User: How can a nanobody grip a mostly helical surface where charged side chains sit beside aromatic and aliphatic ones? The target is the ribonuclease VapC from Caldilineaceae.

Target sequence: MGFLIDSAVLIAVERERISLDKITADLTDHPLAMSAITASELLHGVHRAKEAPIRHKRANFVDYLLGLFPVIPVDLEVARIHAVLWAGLAERGEQIGAHDLLIAATARSLNYGVVTFYVREFERIPNLTIYNPAAS

Starting nanobody: QVQLVESGGGLVQVGGSLRLSCVVSGSISGFYPVGWYRQAPGKRREMVADISFFDKLDYAGSVKGRFTISRDNAKKTSYLQMNNVKPEDTGVYYCRLLYRRIYWGQGTQVTVSS

Computed backbone of the complex, before any changes:
């Protein structure tokens, strides 16, 4: 089974709060990827950097990550799964962030888990495996 | 594409030194994370040392102060200097590269004898 790595984890890597090498080694036997939503969040962070040296350093790191991990698009299969998950959450009176729900739907379309710090948020998604790199 | 070839393994006496090399073949430019891992018989593969994307060095607690990771980007080579080796350092040593995908070398055997 593979895993999608969310942006908060990759941002923590950029800030040297967690090791990318350790995460990828701990998951050596698992394919790793990111959703297009995660790619958008990382690229958005590049454009939000106000100082040119910070923006260039962040852009170089984000470009590196985009080269290292496949980026999974949001296609019709993902949209169908997303709609089912969204309706189910509404029926249960539960809420998850819009981006996180798209990431979860992308993971479900591949039968992948999610690498995230946000265990409680993603636990609302049925049949979703969660790997928390902070708990290792 | 990209291949990693480890060398420098072999037999070394307790307290001795050994230097492992990992040559990257193929098209590579710039600085990318490199690491050294090891696997002892009956144990999981464990991190020994790495150099992050930001040039931060990291070591396993069991080797800190005894092993040194380094690299020569002109030669596309990373090194693991192993000093004051102990019996528990015995195992297969793998180099690792995180560039466009995750690459592992085939491994080189290190055996520490008394």
């Amino acid at each position: 089974m593979g895993f999608l790595i969310d942006s908060a984890v990759l941002i923590a890597v950029e800030r040297e709060r967690i090791s990318l090498d350790k995460i990828t080694a701990d998951l050596t036997d698992h394919p790793l990827a990111m959703s297009a939503i995660t790619a958008s969040e990382l690229l958005h962070g590049v454009h939000r950097a106000k100082e040119a040296p910070i923006r260039h350093k962040r852009a170089n790191f984000v470009d590196y990550l985009l080269g290292l991990f496949p980026v999974i698009p949001v296609d019709l299969e993902v949209a169908r799964i997303h709609a089912v998950l969204w309706a189910g959450l509404a029926e249960r009176g539960e809420q998850i962030g819009a981006h996180d729900l798209l990431i979860a739907a992308t993971a479900r379309s591949l039968n992948y888990g999610v690498v995230t710090f946000y265990v409680r948020e993603f636990e609302r998604i049925p049949n979703l495996t969660i790997y928390n790199p902070a708990a290792s | 594409q990209v291949q990693l070839v480890e060398s420098g393994g072999g037999l070394v006496q307790v307290g001795g030194s050994l230097r492992l090399s990992c040559v990257v073949s193929g098209s590579i430019s710039g600085f990318y994370p490199v690491g050294w891992y090891r696997q002892a018989p009956g144990k999981r593969r464990e991190m020994v040392a790495d150099i992050s994307f930001f040039d931060k060095l990291d070591y396993a607690g069991s080797v800190k102060g005894r092993f040194t990771i380094s690299r020569d980007n002109a030669k596309k080579t990373s090194y693991l200097q192993m000093n004051n080796v102990k019996p528990e350092d015995t195992g297969v040593y793998y180099c690792r590269l995180l560039y466009r995908r995750i690459y592992w070398g085939q491994g080189t055997q290190v055996t520490v004898s008394s």

Reply: It has to cover the nonpolar groups while giving any buried charge a partner. Initially, the binder's CDR2 lies against target F61 and Y64, and its CDR3 and framework meet D21 and T24. Numbering runs sequentially along each chain, without an antibody scheme. All structures and binding changes here are computed predictions, not measurements.

User: What happens with Y to M at binder position 32, plus L to R at 98?

Reply: The predicted effect is strongly negative, with no reliable pose. Y32 in CDR1 only grazed target Y64, while L98 in CDR3 nestled against L20 and L68. A charge may suit that greasy patch poorly, but the two mutations cannot be separated. The starting design remains the reference.

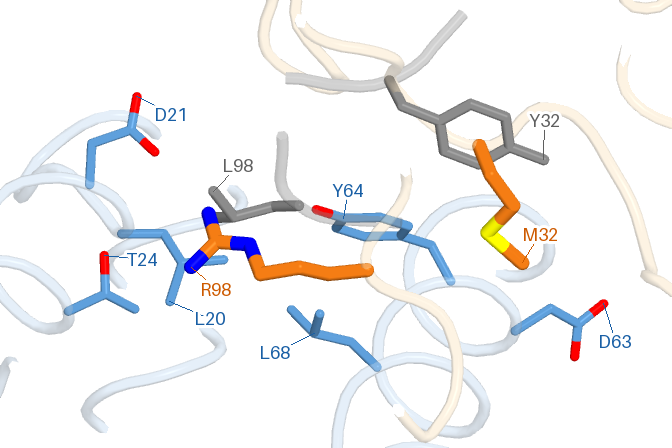
Y32M and L98R near target L20, Y64 and L68, with old side chains gray, new ones orange and target residues blue. These views use one predicted model apiece and draw its polar contacts as dashes; only those that persist from model to model count as bonds in the text.

User: And F to I at position 53?

Reply: This is expected to reduce affinity sharply. The CDR2 ring rested on target N60, F61 and Y64, and the variant has no dependable pose. Branched isoleucine probably cannot replace a flat face among aromatics.

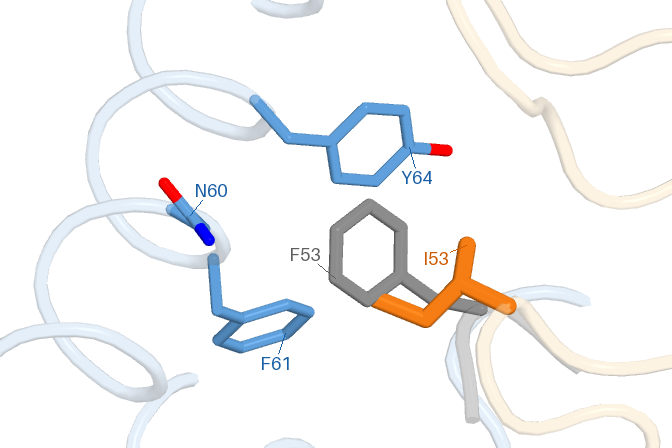
F53I, overlaid on the earlier pose, with target N60, F61 and Y64.

User: Next door, F to H at position 54?

Reply: The predicted effect is large and negative, leaving the binding mode uncertain. F54 lay against target E14, E16, K57 and F61. Histidine's smaller, more polar ring may cover their nonpolar portions less well.

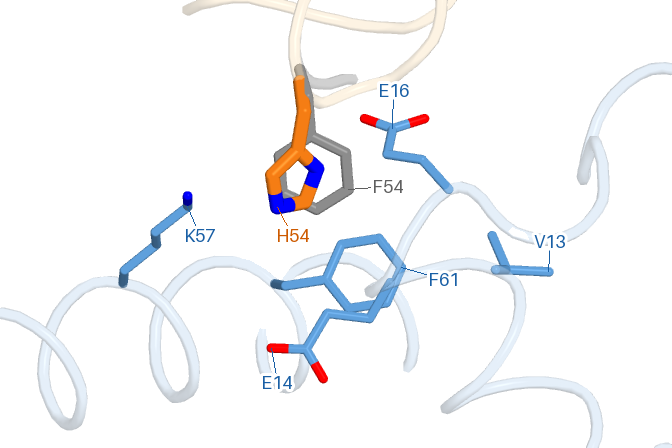
F54H with target E14, E16, K57 and F61.

User: What about P to F at position 33?

Reply: Affinity is expected to fall steeply, and no convincing complex emerges. This CDR1 proline sat against target Y64. Phenylalanine could crowd that spot or remove a useful backbone constraint.

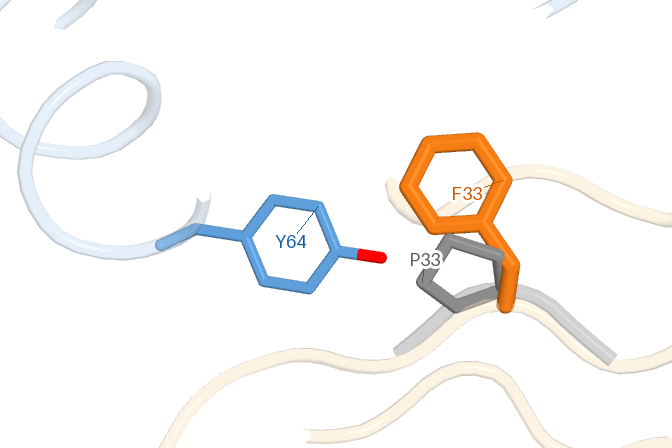
P33F, superimposed on the earlier pose, beside target Y64.

User: How does D to G at position 55 fare?

Reply: It is expected to enhance affinity, so this variant becomes the reference. Neither residue holds a target contact, but elsewhere in CDR2, D50 gains a hydrogen bond to target S19, S52 gains one to E16, and K56 settles against E16. Glycine may let the loop turn more easily, and it removes a negative charge from a loop facing glutamates.

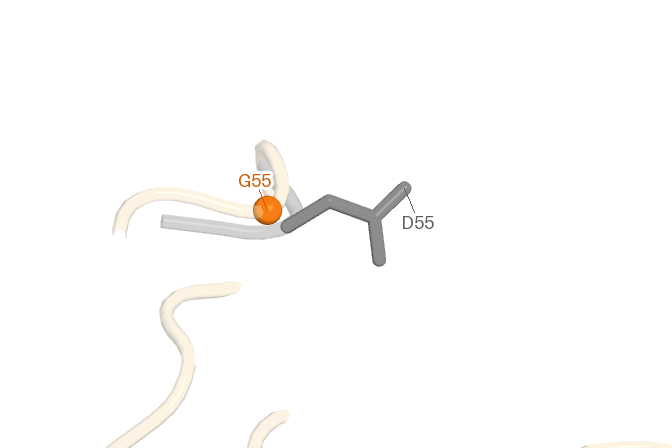
D55G, with no target residue near enough to show.

User: And V to G at position 34?

Reply: The predicted effect is positive, and G34 joins G55 in the reference. In CDR1, valine had no persistent target contact, and glycine merely brushes D21. That hardly explains the gain, though a backbone adjustment is possible.

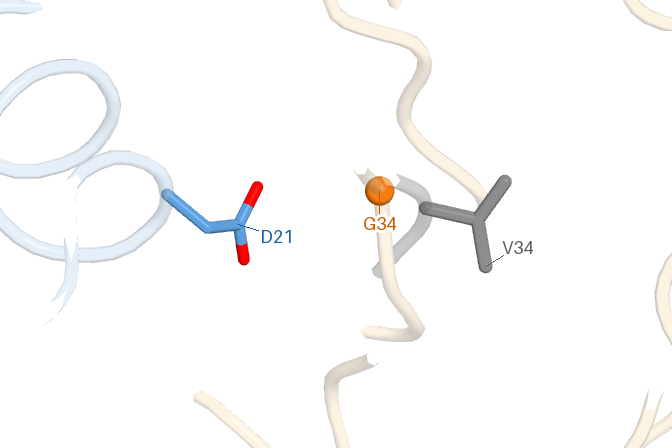
V34G near target D21.

User: What does R to P at position 96 do?

Reply: It is expected to reduce affinity greatly. This CDR3 arginine formed a salt bridge with target D21 and hydrogen bonds to its backbone and to T24. Proline offers none of these. Binder Y37 also loses its hydrogen bond to the D21 side chain, and P33 leaves Y64. New contacts through L98 and R100 apparently cannot compensate.

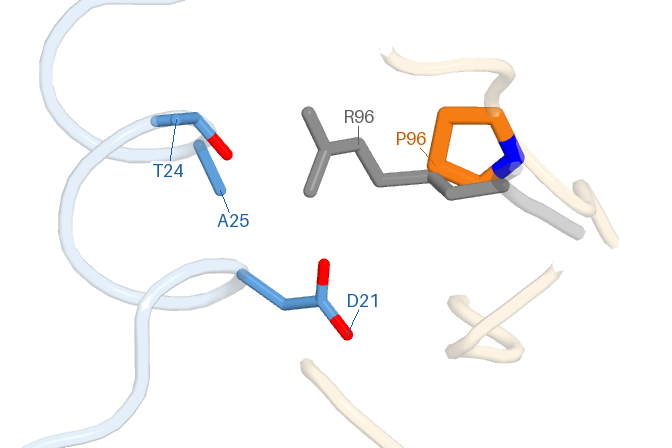
R96P with target D21, T24 and A25.

User: How about F to Y at position 53?

Reply: The predicted effect is neutral, so the reference keeps F53. Tyrosine preserves the packing on target F61 and Y64 and hydrogen-bonds to the N60 backbone. That bond may only repay the cost of taking the hydroxyl out of water.

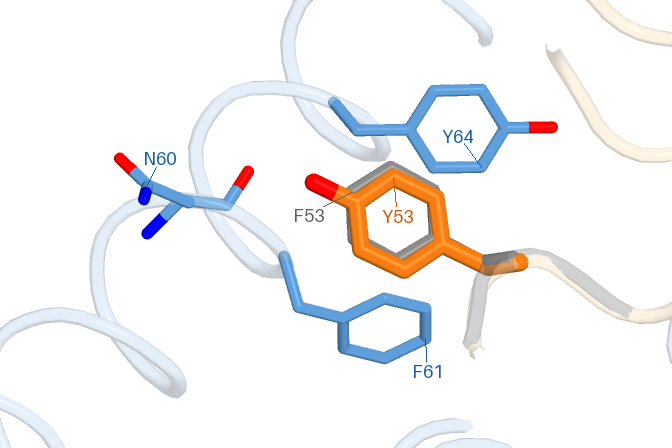
F53Y with target N60, F61 and Y64.

User: And Y to S at position 32?

Reply: A large reduction in affinity is expected, with no trustworthy pose. In the current reference, binder Y32 leans on target Y64. Serine is probably too small to supply that contact or support the loop.

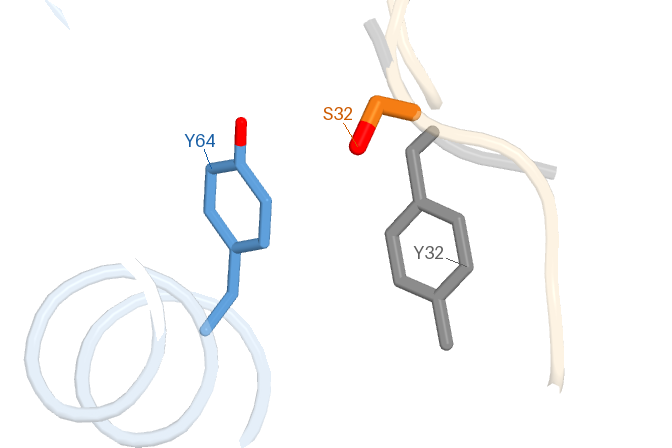
Y32S, placed on the earlier pose, beside target Y64.

User: What about L to P at position 57?

Reply: Predicted affinity is essentially unchanged, and the mutation is not kept. Neither residue engages the target, and this part of CDR2 seems to tolerate a stiffer backbone.

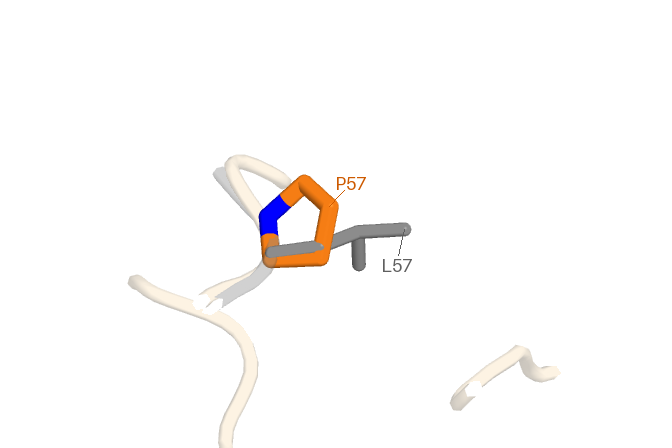
L57P, with no target residue within drawing range.

User: And L to M at position 98?

Reply: The predicted effect is negative. Methionine retains leucine's contacts with target L20, D21 and L68, keeps the backbone hydrogen bond to Y64, and reaches T24. However, binder D50 and S52 lose their bonds to S19 and E16. The longer chain may shift the nanobody at CDR2's expense.

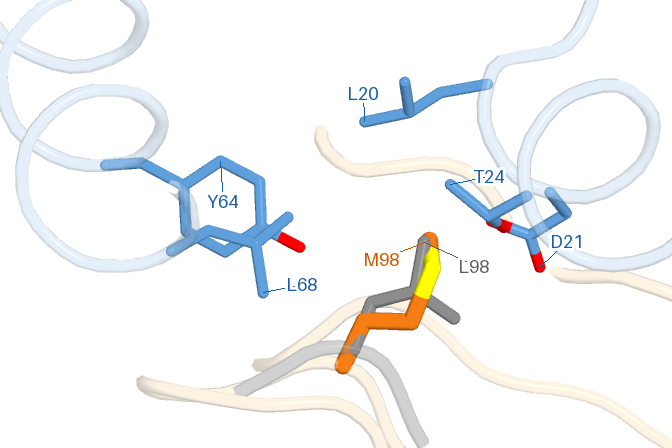
L98M among target L20, D21, T24, Y64 and L68.

User: What happens with R to W at position 100?

Reply: This is expected to reduce affinity substantially. The CDR3 arginine only skimmed target G67 and L68, whereas tryptophan presses on G67. The contacts leave the loss unexplained, though a flexible, charged residue may suit this edge better.

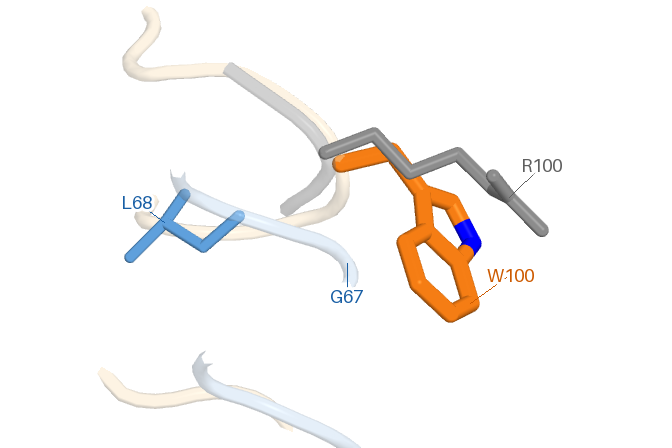
R100W beside target G67 and L68.

User: What of F to L at position 53 with R to H at 96?

Reply: Together their predicted effect is strongly negative, and the pose is unresolved. Leucine removes the ring facing target F61 and Y64, while histidine, short and mostly uncharged, is unlikely to keep the salt bridge to D21. Either could be responsible.

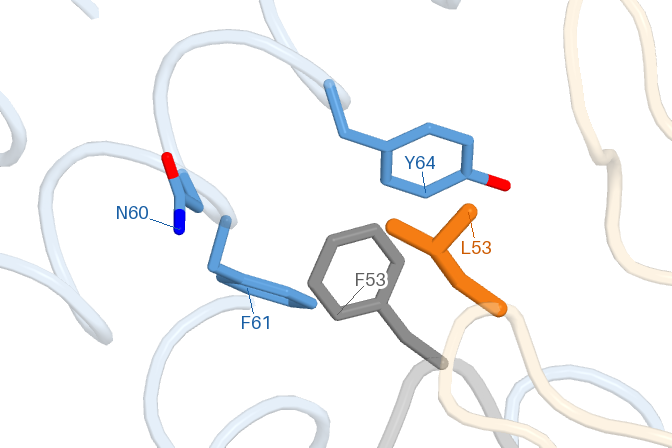
F53L with target N60, F61 and Y64.

User: And K to P at position 56 with R to H at 96?

Reply: Affinity is again expected to drop sharply, without a credible pose. The pair replaces the lysine lying on target E16 and the arginine holding D21 and T24. R96H is common to both double variants, which makes it suspect, but it is never tested alone.

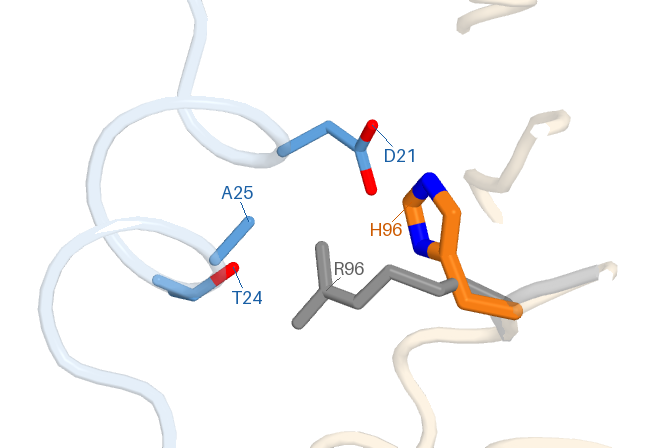
R96H, overlaid on the earlier pose, with target D21, T24 and A25.

User: How about F to Y at position 53 with D to N at 58?

Reply: The pair is expected to enhance affinity, and both enter the reference. Y53 stays against target F61 and Y64, N58 comes into light contact with S19 where aspartate had no steady partner, and binder K56 gains a hydrogen bond to the E16 backbone. F53Y alone was neutral, which points to D58N or the combination. Shedding negative charge near an acidic surface could help.

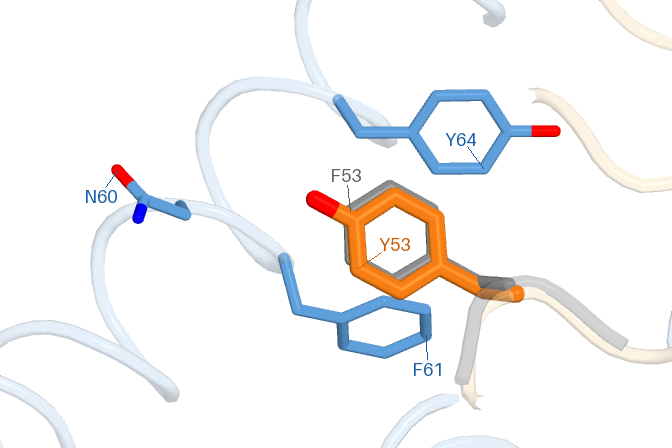
F53Y beside target N60, F61 and Y64.

User: And Y to F at position 53 with F to L at 54?

Reply: The predicted effect is negative. F53 regains target N60, but L54 keeps only E16 and K57, giving up E14 and F61, and binder K56 loses its bond to the E16 backbone. Since F and Y were interchangeable at 53 earlier, the lost ring at 54 is the likelier cause.

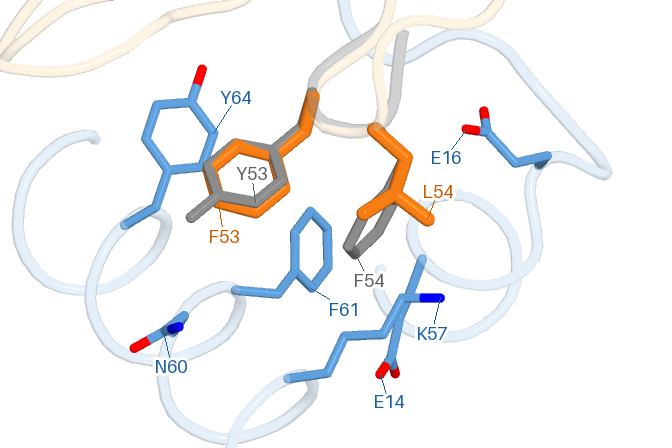
Y53F and F54L with target E14, E16, K57, N60, F61 and Y64.

User: What about R to Y at position 100?

Reply: It is expected to reduce affinity, so R100 stays. Like tryptophan, tyrosine rests on target G67, replacing arginine's glancing contacts with G67 and L68. Both remove a positive charge, which may matter more than the added packing.

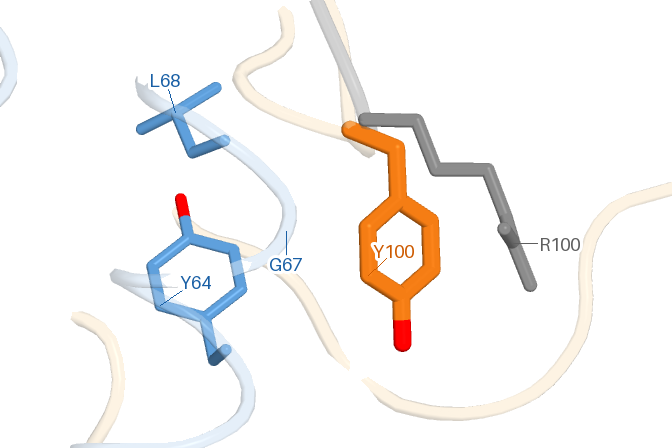
R100Y near target Y64, G67 and L68.

User: Which design is best overall?

Reply: The reference carrying V34G, F53Y, D55G and D58N. Its modelled interface is confident, and it is expected to enhance affinity greatly over the start.

Final nanobody: QVQLVESGGGLVQVGGSLRLSCVVSGSISGFYPGGWYRQAPGKRREMVADISYFGKLNYAGSVKGRFTISRDNAKKTSYLQMNNVKPEDTGVYYCRLLYRRIYWGQGTQVTVSS

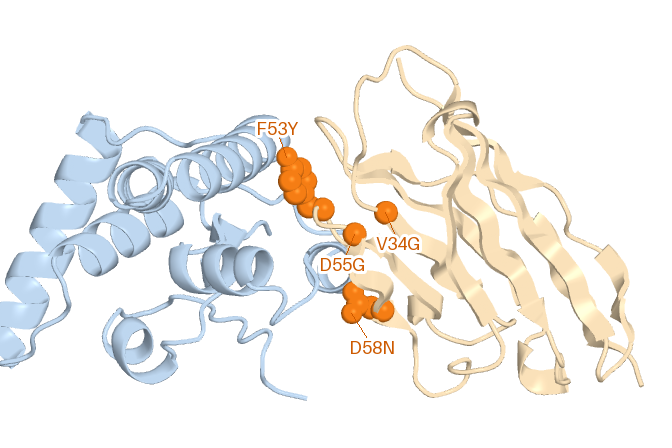
The final complex, with the target pale blue, the binder pale orange and the changed side chains as orange spheres.

User: So what does this target want from a binder?

Reply: The predictions favor rings against its aromatic patch: binder F or Y at 53 on target F61 and Y64, F54 spanning E14, E16, K57 and F61, and Y32 and P33 beside Y64. They also favor leucine at 98 against target L20 and L68.

Target D21 is the polar anchor, met by the charge of binder R96 and by hydrogen bonds involving Y37 and the G35 backbone. Binder D50, S52 and K56 hold target S19 and E16. Around these, the predictions favor glycine at 34 and 55 and probably a neutral residue at 58. Acidic residues are not uniformly unwelcome, since D50 remains throughout.

They argue against aliphatic replacements at 53 and 54, histidine at 54, shrinking Y32, enlarging P33, lengthening L98, losing R96, or putting an aromatic residue at 100.